The target is a response regulator from a Chloroflexota bacterium, possibly just one domain of it.

Target sequence: MTTLLYVEDHPPARLLMQAIIAELTDCELITAESGAAARALLTQHTPDLYIIDLDLPDTDGLALAAALTQTHAAPVILVSAYAEAIQTDQFTHSDYVYLAKPLDPDDVAAAVRRALARH

Starting minibinder: MRESFEERFEKAKKRLKKLGGLDDVQEFYEAVFRNGKDGEKAERYMRILEKLITMVEEEEEEERKKK

Predicted complex (target, then binder):
């Protein structure tokens, strides 16, 4: 069973990702509403993939990705409402996969498959 | 006796209005509408929309039980 961890503070966005993953993949999705919640989940779970919203209220999404992967190594998908930020130099040299909001279900499924195939 | 895509879309719209106009759900609802009735992609996205609305309704029901 492949387990994905999605970190997103907005409840409808968490539910949208749950619906996308349920309909288009055979993965299990667990969600966290904050960076702190995500860190707490790692005491009980070992996700195969992280999906992290860069716009979190309590932490920098990149800093969170680093912290989570240091605890449990797994590939990362970054999600941003700002496609412009995705194209800036701070993201161009990372191994991370990037998605822009608004989320397109087919793009999400493809990103998940691509990220999992690399690891 | 299949419902048409338009009938399903109108039902989804009514259900969304009861939920108070959630921004992320509303944007996805409009994306489904823009894809129209076009084959397998439209059907996939409609199923995701319908599932999402059901999940939001279930979340609201669970929140009411906590009170």
């Amino acid at each position: 069973m492949t387990t994905l961890l999605y970190v997103e503070d907005h409840p409808p966005a968490r539910l949208l990702m749950q619906a996308i993953i349920a309909e288009l993949t055979d993965c299990e999705l667990i969600t966290a509403e904050s960076g702190a919640a995500a860190r707490a989940l790692l005491t009980q779970h070992t996700p195969d993939l992280y999906i992290i919203d860069l716009d979190l209220p309590d932490t920098d999404g990149l800093a969170l990705a680093a912290a989570l992967t240091q605890t449990h190594a797994a590939p990362v998908i970054l999600v941003s409402a700002y496609a412009e930020a995705i194209q800036t130099d701070q993201f161009t040299h990372s191994d991370y996969v990037y998605l822009a909001k608004p989320l397109d279900p087919d793009d999400v499924a493809a990103a998940v498959r691509r990220a999992l195939a690399r690891h | 006796m299949r419902e048409s895509f338009e009938e399903r879309f109108e039902k989804a719209k009514k259900r969304l209005k009861k939920l108070g106009g959630l921004d992320d759900v509303q944007e996805f609802y409009e994306a489904v509408f823009r894809n129209g009735k076009d084959g397998e992609k439209a059907e996939r996205y409609m199923r995701i929309l319908e599932k999402l609305i059901t999940m939001v309704e279930e979340e609201e029901e669970e929140e009411r039980k906590k009170k």

All structures and binding changes described here are a computational model's predictions, not laboratory observations.

The first trial, p.Lys14Gln, is predicted to be tolerated, with no real gain or loss. This position in the binder's first helix makes no lasting contact with the target as either lysine or glutamine. The starting design remains the parent, the best design so far and the one that receives the next edit.

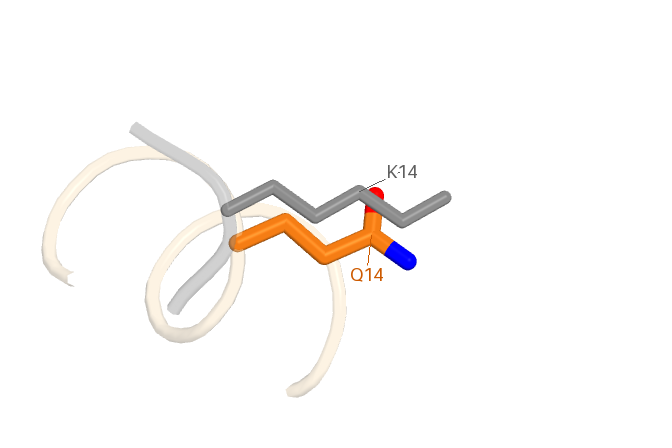
The p.Lys14Gln site, with the old side chain in gray and the new in orange; target residues, blue in these close-ups, are too distant to appear. Throughout, dashed lines are the polar contacts of just the one model drawn; the description keeps to bonds found in a majority of the models.

In the binder's third helix, p.Glu59Gln is also predicted to be neutral. Glu59 rests against target Leu15, whereas glutamine only grazes it, and binder Val56 loses its own contact with that leucine. This bit of packing seems to matter little, and the parent stays.

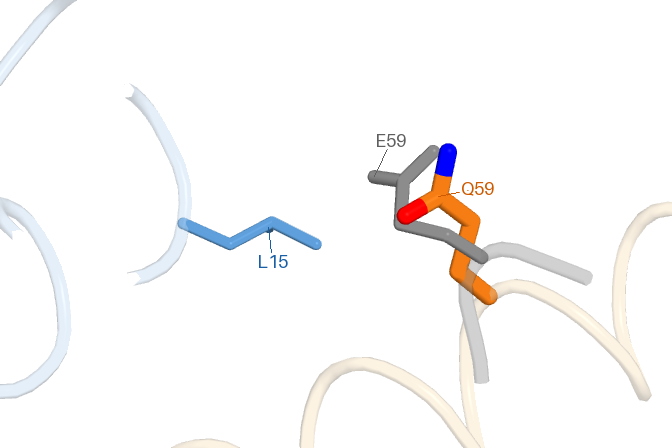
The p.Glu59Gln edit beside target Leu15.

With p.Arg44Lys, predicted stability is essentially unchanged, so the edit is not kept. Like arginine, lysine lays its hydrocarbon stem against target Leu24 and forms a salt bridge with target Asp106. Either long, positively charged side chain appears able to do both jobs from this spot in the third helix.

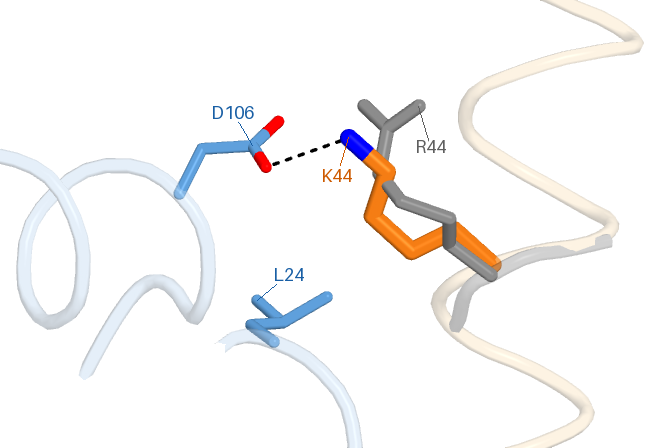
The p.Arg44Lys edit with target Leu24 and Asp106.

Next, p.Tyr29Phe is predicted to stabilize the complex greatly, and it gives a new parent. The edit removes a hydroxyl group in the second helix, where neither ring touches the target consistently. Nearby, binder Phe28 gains packing against target Asp104 and leaves target Leu16, while binder Asp24 stops packing against target Pro12. The helix may sit a little differently, but these shifts do not clearly explain so large a gain.

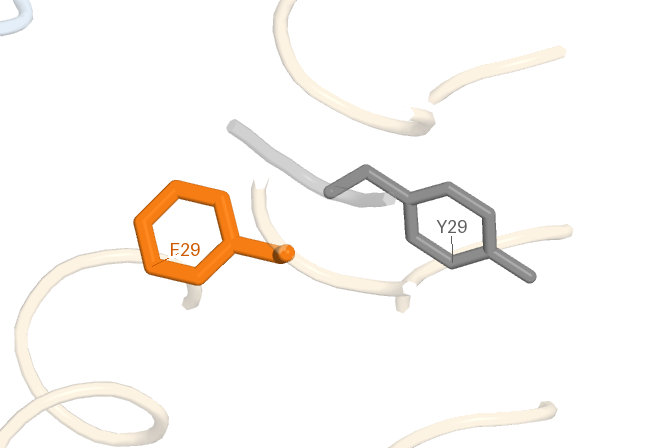
The p.Tyr29Phe site, with no target residue near enough to draw.

The model predicts that p.Lys51Tyr is severely damaging, and it is dropped. Tyrosine covers the same target residues as lysine, Ala19 and Ala22, and binder Phe29 even gains a contact with target Leu16. The contacts offer no explanation, though a rigid ring may suit this third-helix position less well than a flexible chain.

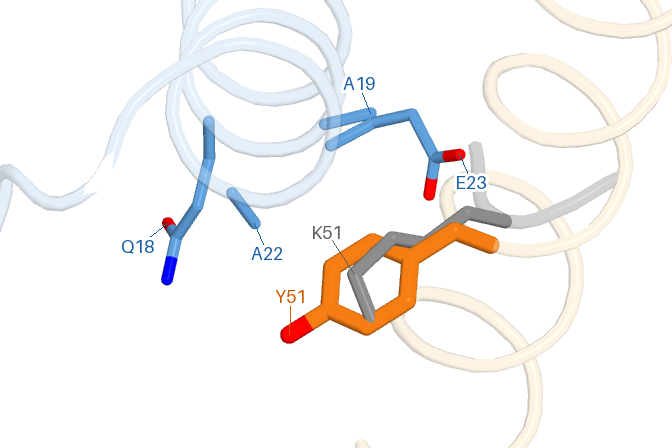
The p.Lys51Tyr edit facing target Gln18, Ala19, Ala22 and Glu23.

Strong destabilization is predicted for p.Lys41Pro, which is also discarded. Lys41 only brushes target Asp106, and proline has no persistent contact. Elsewhere, binder Phe28 loses target Asp104 and Pro105, and binder Leu22 loses target Pro12. New contacts appear, with binder Phe29 on target Leu16 and a salt bridge from binder Lys37 to target Asp104. Proline cannot donate a backbone hydrogen bond, so it may distort the third helix and shift the wider interface.

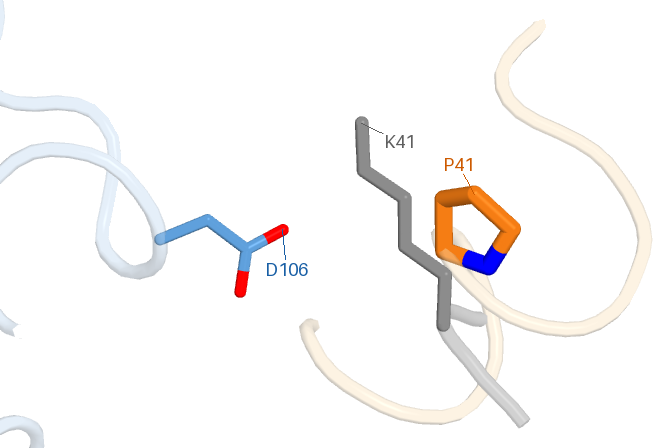
The p.Lys41Pro edit near target Asp106.

The edit p.Leu52Gln is predicted to be highly damaging. In the parent, which is retained, Leu52 reaches from the third helix to target Leu15 and Leu16. With glutamine, the model cannot place the binder reliably, so there are no new contacts to read. Burying a polar amide against two leucines is probably costly.

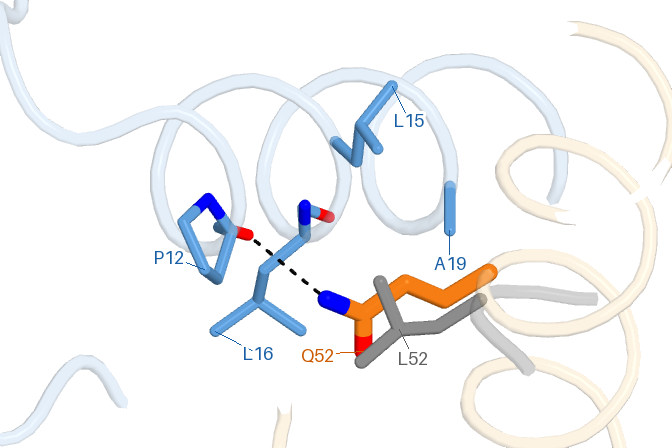
The p.Leu52Gln edit with target Pro12, Leu15, Leu16 and Ala19.

Back at binder position 51, p.Lys51Gln is predicted to be tolerated, without displacing the parent. Glutamine keeps the contact with target Ala19 and gives up the one with Ala22. A positive charge therefore seems dispensable here, and the contrast with tyrosine fits a preference for slender, flexible side chains.

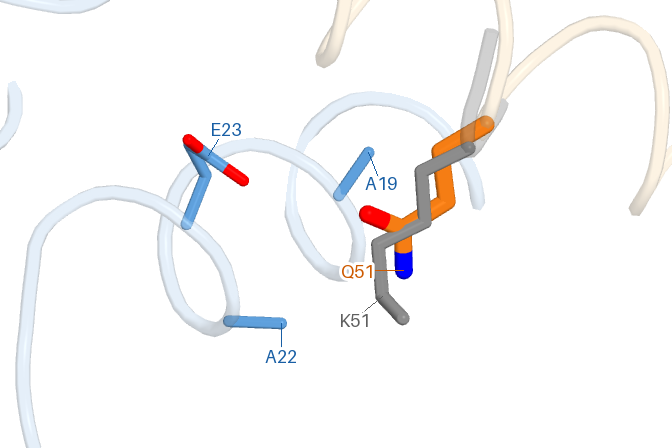
The p.Lys51Gln edit opposite target Ala19, Ala22 and Glu23.

The substitution p.Leu52Val is predicted to destabilize the complex, though less severely than glutamine, and is set aside. Valine still touches target Leu15 and Leu16. It is shorter than leucine and less comfortable in a helix, so hydrophobicity alone may not be enough at this position.

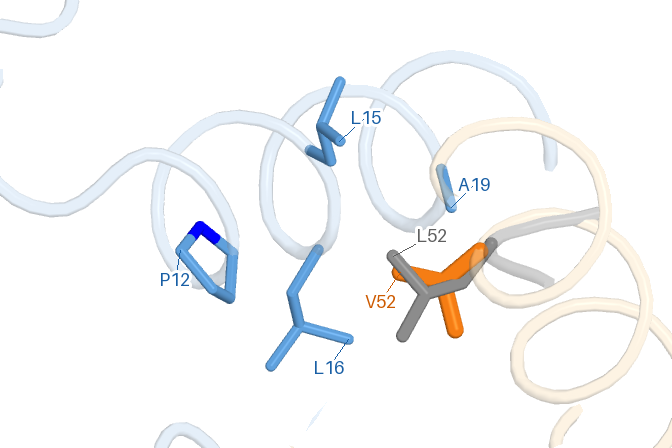
The p.Leu52Val edit with target Pro12, Leu15, Leu16 and Ala19.

Together, p.Arg44Lys and p.Tyr45Arg are predicted to be very damaging, and neither is kept. Lys44 preserves the contacts with target Leu24 and Asp106. Its neighbor Tyr45 packs against target Asp104, Pro105 and Asp106, and hydrogen-bonds to both aspartates, including the backbone of Asp106. Arginine replaces all this with salt bridges to the aspartates, while binder Phe28 trades target Asp104 for Leu16. Since p.Arg44Lys alone was neutral in an earlier parent, losing the tyrosine is the likelier cause: matching charges apparently cannot replace its close fit.

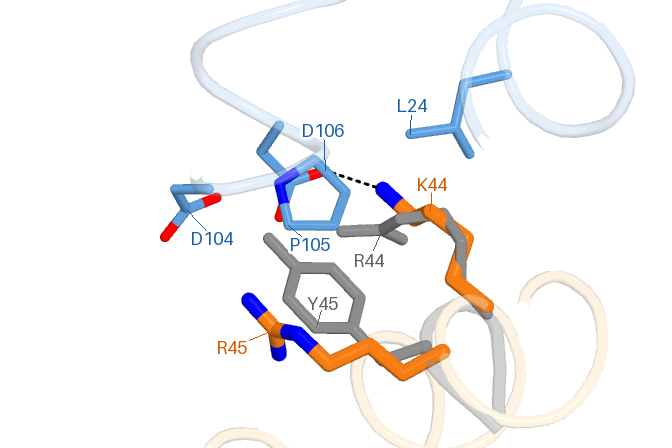
The p.Arg44Lys and p.Tyr45Arg edits with target Leu24, Asp104, Pro105 and Asp106.

For p.Arg44Phe, the prediction is a sharp loss of stability, leaving the parent in place. No dependable bound structure emerges. Phenylalanine could in principle cover target Leu24, but it cannot form the salt bridge to target Asp106 that arginine and lysine both make, which suggests that the charge matters.

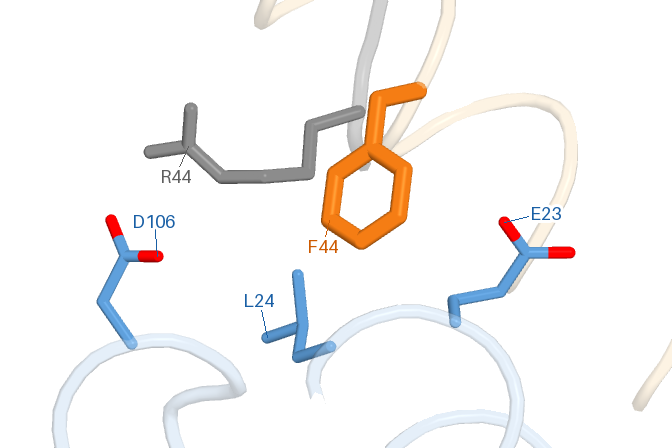
The p.Arg44Phe edit near target Glu23, Leu24 and Asp106.

The pair p.Lys51Arg and p.Met55Gly is predicted to be advantageous, and both edits enter the parent. Arg51 keeps lysine's contacts with target Ala19 and Ala22, and adds packing and a salt bridge with target Glu23. One turn along the helix, Met55 had covered target Leu15, Gln18 and Ala19, while glycine scarcely reaches Leu15. The salt bridge is a plausible source of the gain, but neither edit is tested alone, so the credit belongs to the pair.

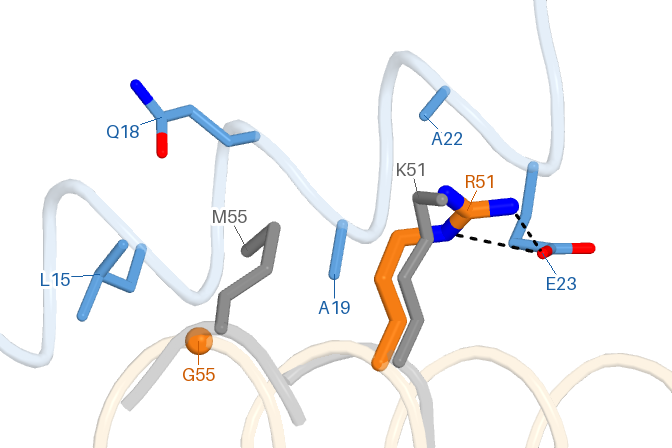
The p.Lys51Arg and p.Met55Gly edits with target Leu15, Gln18, Ala19, Ala22 and Glu23.

Combining p.Phe28Asn with p.Leu52Val is predicted to destabilize the complex severely, so both are rejected. Phe28 lies against target Pro102, Asp104 and Pro105. Asparagine keeps only Pro102 of these, adding target Leu16 and a hydrogen bond to the backbone of target Leu103. Val52 still meets target Leu15 and Leu16. The binder's second helix gains contacts with target His10, Pro12 and Leu16, while binder Glu59 loses target Leu15. Valine was already unfavorable, so this trial cannot settle asparagine's share.

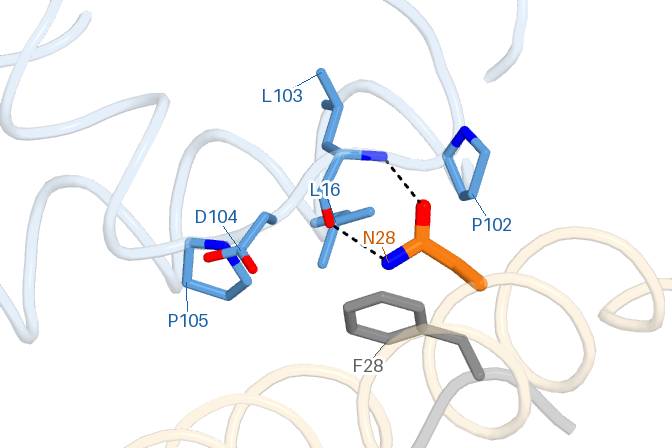
The p.Phe28Asn edit with target Leu16, Pro102, Leu103, Asp104 and Pro105.

Pairing p.Lys18Pro with p.Leu52Val is likewise predicted to be heavily damaging, and the parent stands. Binder position 18 has no stable target contact before or after. Val52 now reaches target Leu16 but not Leu15, and binder Phe29 picks up Leu16. The loss exceeds that of valine alone in an earlier parent, perhaps because proline disrupts the first helix.

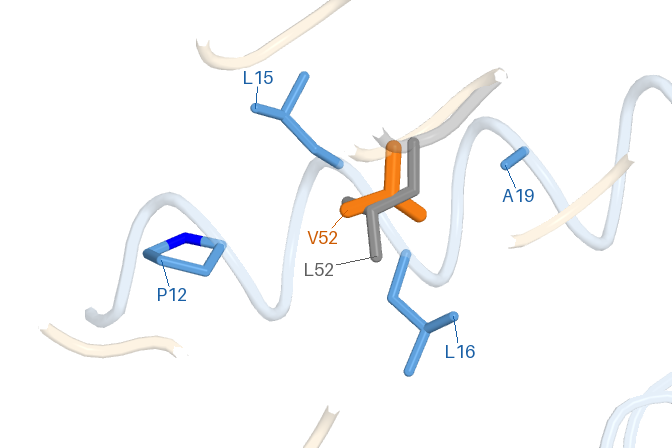
The p.Leu52Val edit among target Pro12, Leu15, Leu16 and Ala19.

In the loop between the binder's second and third helices, p.Gly36Thr is predicted to stabilize the complex and is carried forward. Neither residue engages the target consistently, so the contacts leave the gain unexplained. Threonine allows the backbone less freedom than glycine and might steady the loop.

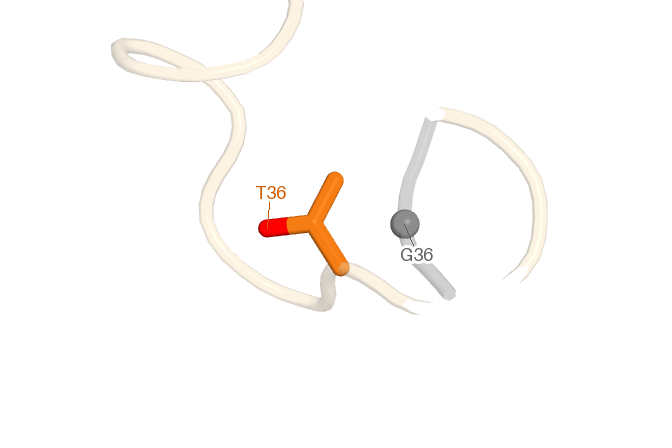
The p.Gly36Thr site, with no target residue in range.

The loop edit p.Gly21Glu is predicted to be tolerated but brings no advantage, and it is not adopted. Neither glycine nor glutamate holds a contact with the target. Replacing a loop glycine is evidently no general recipe for improvement.

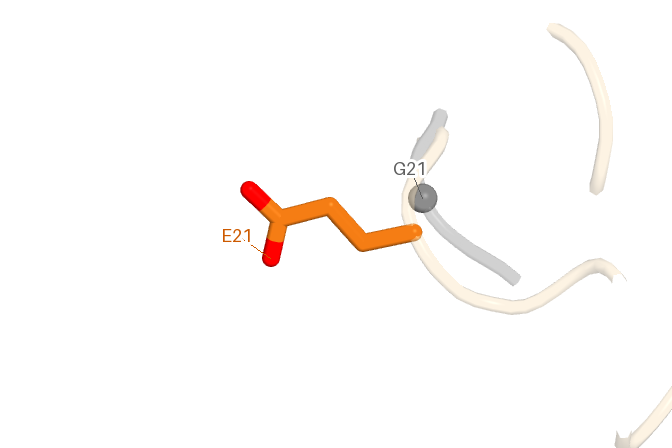
The p.Gly21Glu site, with no target residue close enough to show.

On its own, p.Phe28Asn is predicted to be strongly damaging, and the parent keeps its phenylalanine. Asparagine again exchanges target Asp104 and Pro105 for Leu16 and a hydrogen bond to the Leu103 backbone, while retaining Pro102. Binder Asp24 and Val25 gain contacts with target His10 and Pro12, respectively, and binder Arg47 loses its packing on target Glu23. Even with Leu52 intact, the new contacts do not seem to make up for a broad ring lying against the target's prolines.

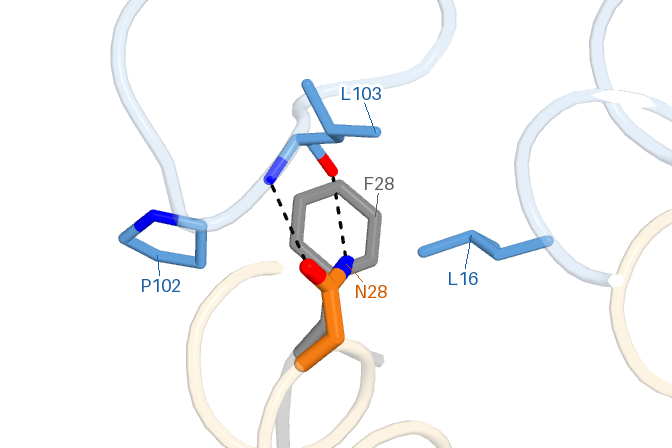
The p.Phe28Asn edit with target Leu16, Pro102 and Leu103, the old binder overlaid on the new pose.

No appreciable change is predicted for p.Glu43Asp, which is left out. It shortens an acidic side chain in the third helix, and neither version makes sustained contact with the target.

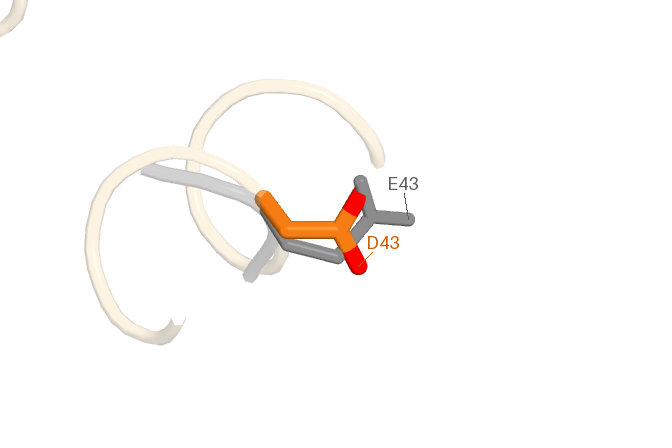
The p.Glu43Asp site, with no target residue nearby to draw.

The combination of p.Leu52Val and p.Lys65Arg is predicted to be damaging and is not kept. Val52 holds on to target Leu16 but loses Leu15, while position 65, near the binder's C-terminus, stays clear of the target with either residue. The result resembles that of valine alone, making it the probable cause.

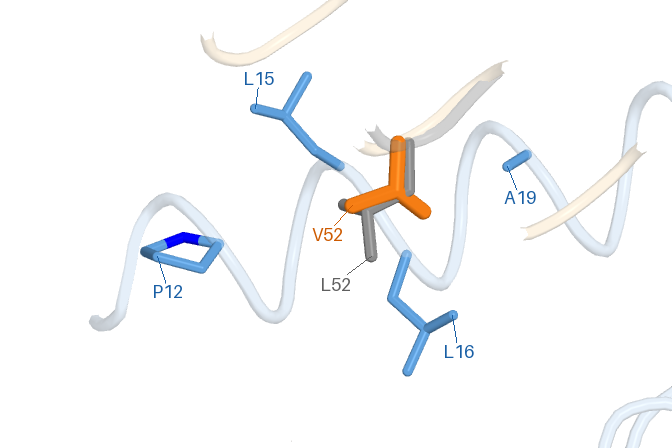
The p.Leu52Val edit facing target Pro12, Leu15, Leu16 and Ala19.

The best design overall carries p.Tyr29Phe, p.Gly36Thr, p.Lys51Arg and p.Met55Gly. Its interface is modelled with confidence, and it is predicted to form a far more stable complex than the starting binder.

Final minibinder: MRESFEERFEKAKKRLKKLGGLDDVQEFFEAVFRNTKDGEKAERYMRILERLITGVEEEEEEERKKK

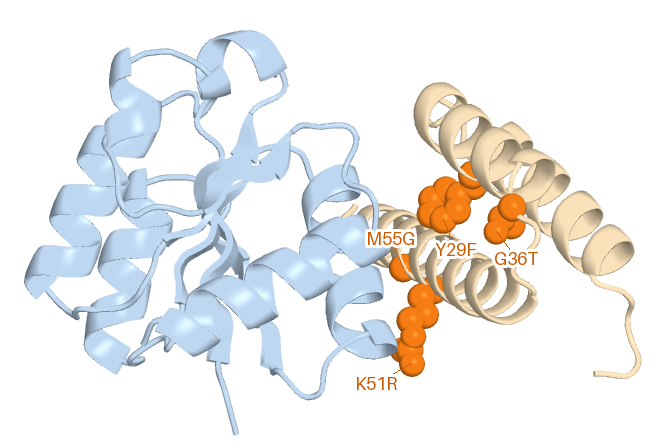
The final complex, with the target in pale blue, the binder in pale orange and side chains that differ from the start as orange spheres.

For this target, the predictions favor a hydrophobic center bordered by positive charges. Binder position 52 does best with leucine against target Leu15 and Leu16, supported in the final model by binder Phe29 and Val56. Binder Ile48, never varied, spans target Ala19, Ile20, Glu23, Leu24 and Pro105. The target's stretch from Pro102 to Asp106 favors aromatic partners: phenylalanine at binder position 28 for packing, and tyrosine at 45 for packing and hydrogen bonds.

At the border, binder position 44 favors arginine or lysine to pair with target Asp106. Position 51 accepts long, flexible side chains, and its arginine, introduced alongside Gly55, joins binder Arg47 in forming salt bridges to target Glu23. The predictions also favor Phe29 and Thr36 in the binder, for reasons the contacts leave unclear. They argue against glutamine or valine at 52, asparagine at 28, phenylalanine at 44, tyrosine at 51, probably arginine at 45, and proline in the binder's helices.